# Substitutions in an antibody Fv against BamA

The target is a POTRA domain of the outer membrane protein assembly factor BamA from Haemophilus influenzae.

Target (residues unprefixed): AKLASLTFKGNESVSSSTLQEQMELQPDSWWKLWGNKFEGAQFEKDLQSIRDYYLNNGYAKAQITKTDVQLNDEKTKVNVTIDVNEG

Starting Fv (H: heavy, L: light, each numbered sequentially): VH: EVQLVQSGAEVKKPGSSVKVSCKASGGNFRRTNFSWVRQAPGQGLEWMGVIDPAYGTTNYAQKFQGRVTITADESTSTAYMELSSLRSEDTAVYYCARHMFTKDGKQTIGYWGQGTLVTVSS VL: NFMLTQPHSVSESPGKTVTISCTRSSGSDDDYEFQWYQQRPGSAPTTVIYDNTERPSGVPDRFSGSIDSSSNSASLTISGLKTEDEADYYCQSDDKDNSVLVFGGGTKLTVL

Predicted starting complex, target first:
């Protein structure tokens, strides 16, 4: 399945764009036929990159509190939401 | 902060090529797309093409297909646009434009370089 | 491909509100997001609205964007006009069917 969307919640101080830049996984681009596939191993690395970003920027108590991975009915697309608590 | 600094103005003869550079700072170079957009004197904005630096994949506007080559060098955080077989109507300011992420994680043009004037005259 | 049509020019007095329209010639706007760019004379464009309604950091909230699905259009509204708002404004949307980014022809805003 391909990543269709990626949404952050709870990131009141750090922008969603900044968090997205820490990740390799990106939603499909309309101009590419082969967009990024959703891969669980890469997703875990990306979550660690987000944790590292918060730690390195002074948010020692930040946590990822929830990840929501939703397949569409055809099982071809994944919508992801990442909830954070910045502490 | 994201910044894009382009190479200096160039004067070229018809039939030659030009290669414009766009050095990116701030943000993560490989994770965002770069578009090239030109503007002829007194005219509007014209999209030329886009590159995804992570994979080197490109997509060009039909008008420029065969004459434009867009590349990226991750080690120097620099995108390039080369336009060949120059004609006088290619006289324009050439902008690099770095994409930014939308709220659903997709990308759209967010940041613009200062522009590079390319003058094609005999 | 679709085209994006903007008025050639608009003008309004300081302190007032102006709206710049952008009409798409075909297609459904449910699948197409609109962006707006400001270009002051002699300067590079800057993004003032993306994703129909969103402002990048640093853009004042007197700039707002909207869409109207029934008319296949987008609008940029600038309230509390200042003389520094005098610029060319371009709308833009992606033509996903033809794999291109499409710009409107631009609107020259004069602040009298």
């Amino acid at each position: 399945a391909k990543l269709a969307s990626l949404t952050f919640k709870g990131n009141e101080s750090v922008s969603s764009s900044t968090l997205q830049e820490q990740m390799e996984l990106q939603p499909d681009s309309w101009w590419k036929l082969w967009g990024n596939k959703f891969e669980g191993a890469q997703f875990e690395k990306d979550l660690q990159s987000i944790r590292d970003y918060y730690l390195n920027n002074g948010y020692a108590k930040a946590q990822i509190t929830k990840t929501d991975v939703q397949l569409n009915d055809e099982k071809t697309k994944v919508n992801v939401t990442i909830d954070v608590n910045e502490g | 902060e994201v910044q894009l600094v382009q190479s200096g103005a160039e004067v070229k003869k018809p039939g030659s090529s030009v290669k414009v550079s766009c050095k990116a700072s701030g943000g993560n170079f490989r994770r965002t797309n770069f578009s090239w957009v030109r503007q002829a004197p007194g005219q509007g904005l014209e999209w030329m093409g886009v590159i995804d630096p992570a994979y080197g994949t490109t997509n060009y506007a039909q008008k420029f297909q065969g004459r434009v080559t867009i590349t990226a060098d991750e080690s120097t955080s620099t995108a390039y646009m080369e336009l060949s077989s120059l004609r006088s109507e290619d006289t324009a300011v050439y902008y690099c434009a770095r994409h930014m992420f939308t709220k659903d994680g997709k990308q759209t043009i967010g940041y613009w370089g200062q522009g590079t004037l390319v003058t094609v005259s005999s | 491909n679709f085209m994006l049509t903007q008025p050639h020019s608009v003008s309004e007095s300081p302190g007032k509100t102006v709206t710049i329209s952008c009409t798409r010639s075909s297609g459904s706007d449910d699948d197409y997001e609109f962006q707006w760019y400001q270009q002051r004379p002699g300067s590079a464009p800057t993004t003032v609205i993306y994703d129909n309604t969103e402002r990048p950091s640093g853009v004042p909230d007197r700039f707002s964007g909207s869409i109207d699905s029934s008319s296949n259009s987008a609008s940029l509204t600038i309230s509390g006009l200042k003389t520094e708002d005098e610029a060319d404004y371009y709308c833009q949307s992606d033509d996903k069917d033809n794999s291109v980014l499409v710009f409107g022809g631009g609107t020259k805003l004069t602040v009298l």

All structures here are computed, and each effect reflects how a model rates the predicted interface, not a measurement.

1. The mutant H:D52→F with H:T57→K probably binds more weakly by the model, so the starting design remains the baseline. In CDR-H2, the aspartate rests against W31 and forms a salt bridge with K32, whereas phenylalanine meets Q26 and W34. H:57 touches W34 either way. The lost charge pair may be the cost, though the substitutions are not separated.

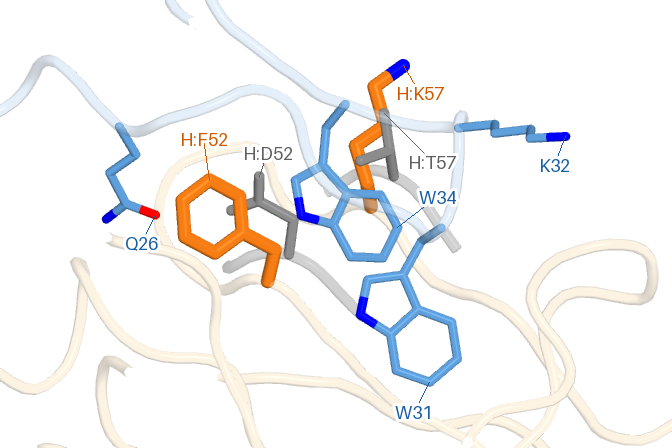
H:D52→F and H:T57→K near Q26, W31, K32 and W34, with old side chains gray, new ones orange and target residues blue. Throughout, dashed lines are the polar contacts of just the one model drawn; the text follows the consensus of the predictions, so the two can differ.

2. H:V50→I with L:L101→S leaves predicted binding about the same, and neither is kept. Isoleucine lies against W31 as valine does, while the small serine in CDR-L3 gives up most of leucine's contact with W30. Nearby, L:S99 gains a hydrogen bond to the W30 backbone, which may compensate.

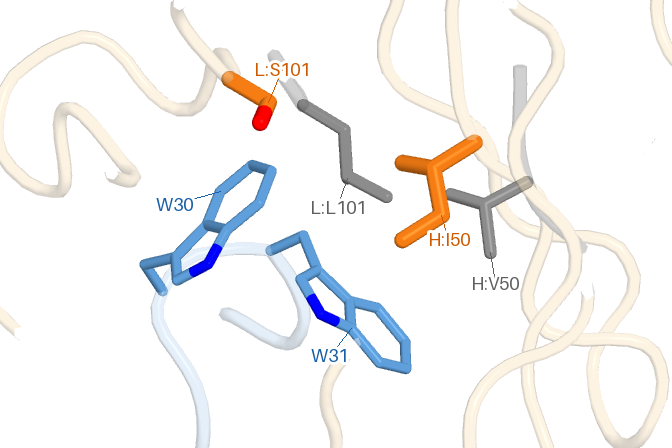
H:V50→I and L:L101→S beside target W30 and W31.

3. With H:N28→K and H:D104→T, the Fv is predicted to bind far more tightly and becomes the baseline. In CDR-H1, asparagine offers a hydrogen bond to the E21 backbone. Lysine bonds to E21 through its own backbone, lies along that residue and also hydrogen-bonds to Q22. In CDR-H3, threonine keeps the backbone pairing with L6 and adds contact with S5. A long, positive side chain plausibly suits the acidic end of the helix, and a β-branched one the strand, but their shares of the gain are unknown.

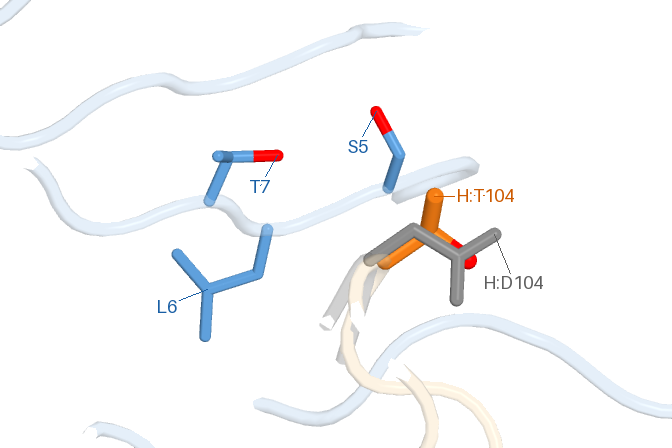
H:D104→T alongside target S5, L6 and T7.

4. H:R30→D with H:R31→T is predicted to be harmful and is dropped. Both arginines form salt bridges with E24, and H:R31 also hydrogen-bonds to the backbones of E21 and M23. Aspartate finds no lasting partner, and threonine only touches E21. The likely cause is the loss of this network, compounded by a new negative charge near E24.

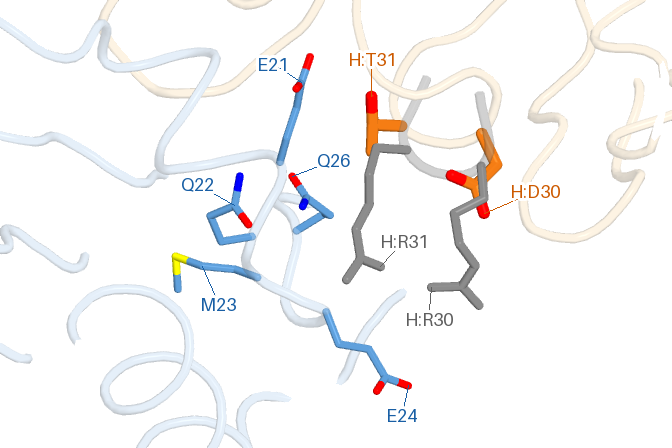
H:R30→D and H:R31→T with target E21, Q22, M23, E24 and Q26.

5. Combining H:Y55→F and L:S99→D gives weaker predicted binding, so the baseline stands. H:55 still touches W34 and L:99 still touches W30. Elsewhere, the backbone of H:G105 loses its hydrogen bond to Q20 while other packing is gained. The contacts do not clearly explain the decline.

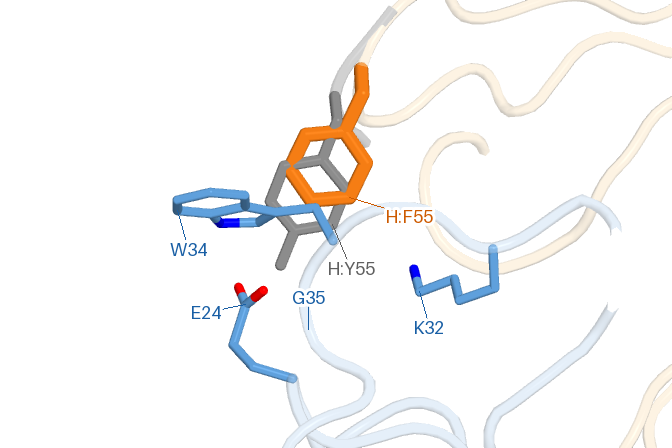
H:Y55→F among target E24, K32, W34 and G35.

6. H:K103→A with L:D94→T is predicted to be harmless but brings no gain, and is not carried forward. H:103 only grazes L6 and T7 with either side chain. Threonine at L:94 stays against W30 but lacks aspartate's hydrogen bond to it. Neither that bond nor the lysine side chain appears essential.

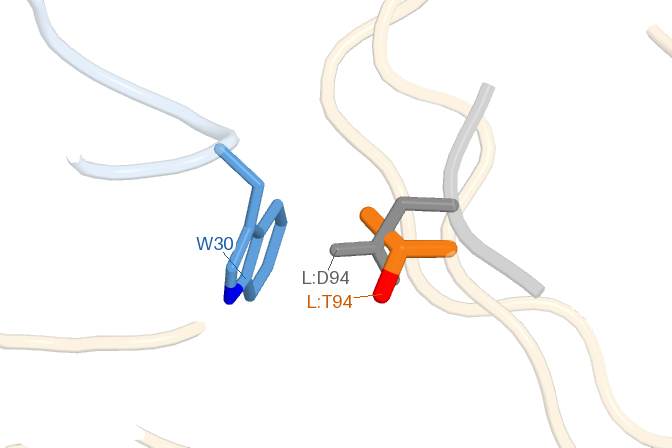
L:D94→T next to target W30.

7. The mutant carrying H:T57→K, L:D94→Y and L:L101→P scores above the baseline and replaces it. H:57 shifts from L33 to W34, tyrosine at L:94 meets W31 where aspartate bonds to W30, and proline loses leucine's steady contact with W30. In addition, H:D52 now touches and hydrogen-bonds to W34, and H:H99 reaches W31. The gain may come from a better overall fit around the target's tryptophan-rich loop; no single substitution can be credited.

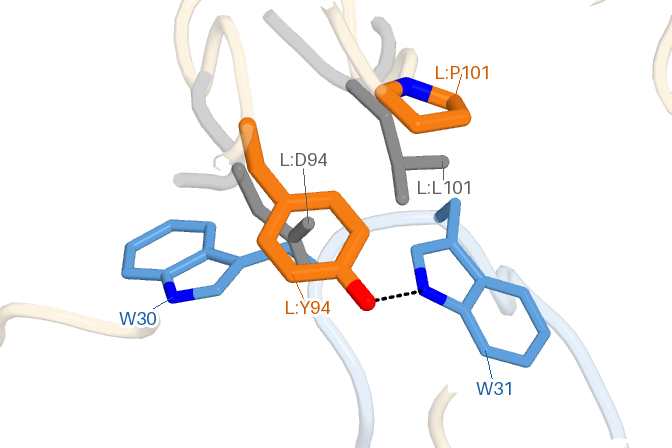
L:D94→Y and L:L101→P with target W30 and W31.

8. After H:N33→A and H:F101→Y, predicted binding is stronger, and both enter the baseline. Alanine keeps asparagine's contact with W31. Tyrosine covers S17 and Q20 as phenylalanine does, but no longer E21. H:W47, H:H99 and L:P101 all gain contact with W30, although hydrogen bonds to E24 and Q26 are lost. One reading is that a smaller residue at H:33 lets the tryptophan loop settle in, but the tyrosine may also contribute.

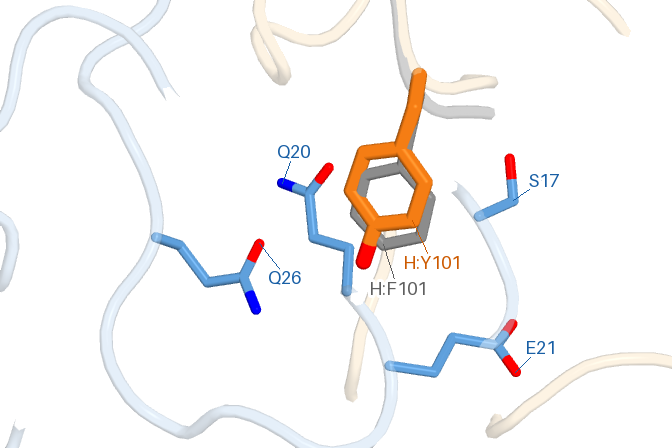
H:F101→Y near target S17, Q20, E21 and Q26.

9. H:D52→I with H:Y101→N scores far below the baseline and is discarded. Isoleucine touches W31, L33 and W34 but cannot make aspartate's hydrogen bond to W34. Asparagine hydrogen-bonds to S17 and Q20, yet lacks the ring that covers both. In CDR-H1, H:K28 loses its bonds to E21 and Q22, and H:R30 its salt bridge with E24, suggesting that the disturbance spreads across the interface.

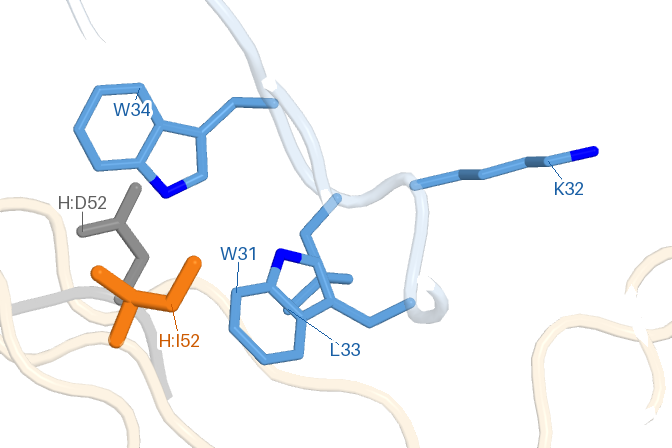
H:D52→I beside target W31, K32, L33 and W34.

10. With L:Y94→I and L:S99→I, the mutant is about as likely to bind as the baseline, by the model, and is not adopted. Both positions exchange hydrogen bonding with W30 for purely nonpolar contact. The broad indole ring seems to accept either kind of neighbor from CDR-L3.

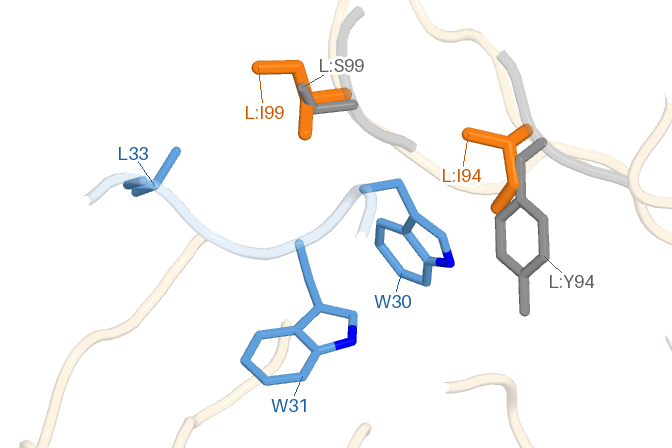
L:Y94→I and L:S99→I near target W30, W31 and L33.

11. H:Y101→R, together with the same L:Y94→I and L:S99→I, makes predicted binding much weaker, and the baseline is retained. Since the light-chain pair is neutral in mutant 10, the arginine is the likely cause. It hydrogen-bonds to Q20 and Q26 but leaves S17, and H:K28 again loses its bonds to E21 and Q22. As mutant 9 also suggests, this helix face appears to prefer an aromatic ring to extra polar bonds.

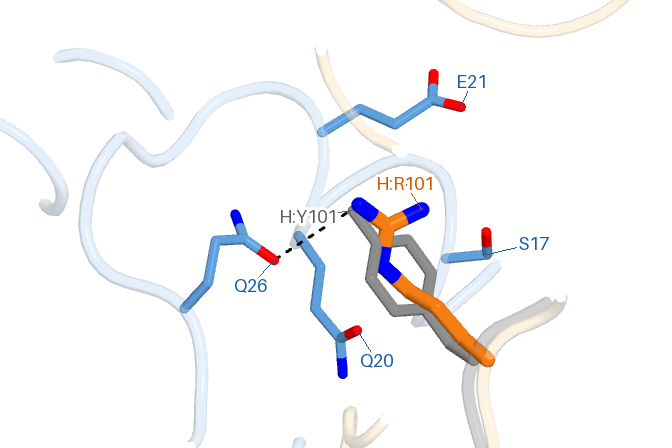
H:Y101→R with target S17, Q20, E21 and Q26.

12. The pair H:A33→I and H:D52→F is predicted to be very harmful and is set aside. Isoleucine still touches W31, while phenylalanine lies against Q26 and W34 without aspartate's hydrogen bond. H:K28 and H:R31 both lose hydrogen bonds to the helix. Added bulk beside the tryptophan loop may push CDR-H1 out of position.

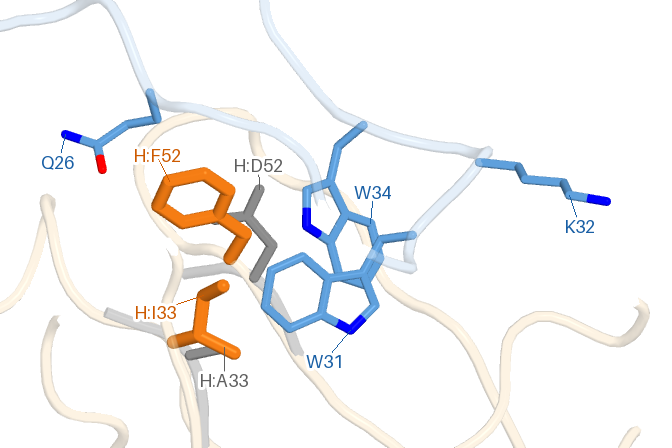
H:A33→I and H:D52→F among target Q26, W31, K32 and W34.

13. An Fv with H:G105→M and H:Q107→D is predicted to bind far more weakly, leaving the baseline unchanged. Methionine reaches L6, F8, S16 and Q20, but glycine's backbone hydrogen bond to Q20 disappears. Aspartate keeps the backbone bond to W30 and uses its side chain to bond to S29 and W31. Meanwhile, H:K28 loses its hold on E21 and H:D52 its bond to W34. The new CDR-H3 contacts may come at the expense of the fit elsewhere.

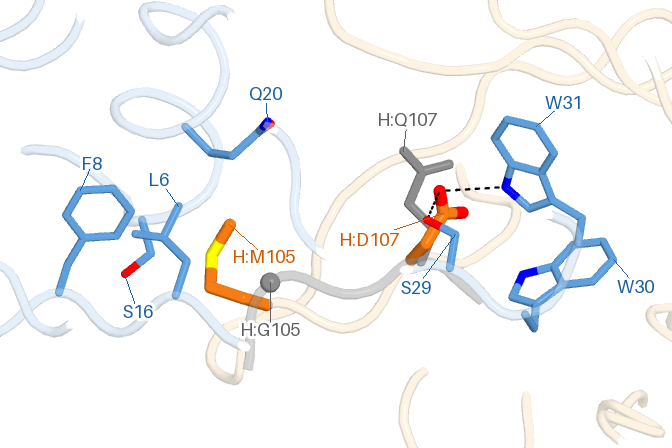
H:G105→M and H:Q107→D with target L6, F8, S16, Q20, S29, W30 and W31.

14. H:D52→N, joined by the reversions H:K28→N and L:Y94→D, makes the Fv less likely to bind by the model, and none is kept. H:N28 holds E21 but not Q22. H:N52 hydrogen-bonds to the L33 backbone instead of W34, and L:D94 touches W30 and W31 without tyrosine's hydrogen bond. The salt bridge between H:R30 and E24 also goes. The reversions could account for the decline, so the need for a charge at H:52 remains unproven.

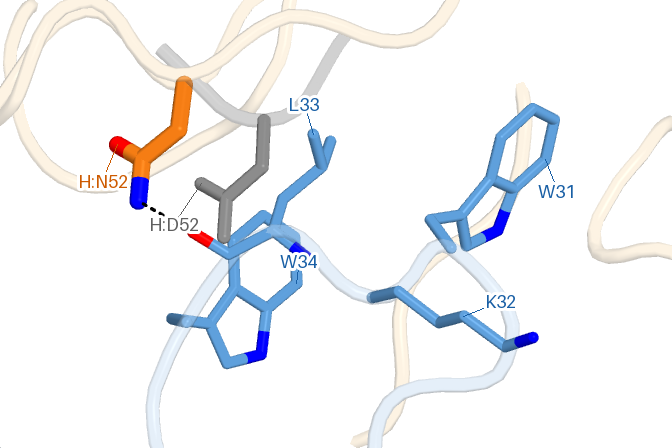
H:D52→N near target W31, K32, L33 and W34.

The best design overall is mutant 8, which is predicted to bind far more tightly than the start and has a confidently modelled interface. It carries H:N28→K, H:N33→A, H:T57→K, H:F101→Y, H:D104→T, L:D94→Y and L:L101→P.

Final Fv: VH: EVQLVQSGAEVKKPGSSVKVSCKASGGKFRRTAFSWVRQAPGQGLEWMGVIDPAYGKTNYAQKFQGRVTITADESTSTAYMELSSLRSEDTAVYYCARHMYTKTGKQTIGYWGQGTLVTVSS VL: NFMLTQPHSVSESPGKTVTISCTRSSGSDDDYEFQWYQQRPGSAPTTVIYDNTERPSGVPDRFSGSIDSSSNSASLTISGLKTEDEADYYCQSYDKDNSVPVFGGGTKLTVL

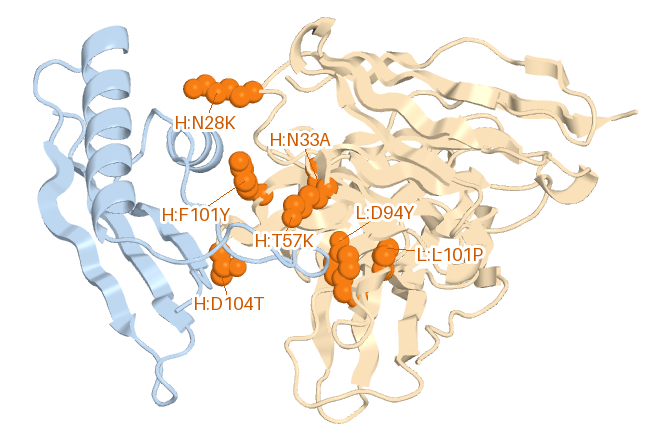
The final complex, with the target pale blue, the binder pale orange and side chains that differ from the start as orange spheres.

Against E21, Q22 and E24, the predictions favor long, positive side chains at H:28, H:30 and H:31. In CDR-H3, they favor an aromatic ring at H:101 over S17 and Q20, with H:T104 pairing with the L6 backbone and H:G105 and H:Q107 bonding through their own backbones. Around W30, W31 and W34, the preferred combination has a small residue at H:33, aspartate at H:52, tyrosine at H:55 and lysine at H:57, while L:94 and L:101 tolerate varied side chains.

The predictions argue against removing the CDR-H1 arginines, replacing the H:101 ring with a nonaromatic polar side chain, adding bulk at H:33 or H:105, or replacing H:D52. Most of these preferences rest on combined substitutions. New local contacts tend to be a poor trade when CDR-H1 loses its modelled hold on E21, Q22 and E24.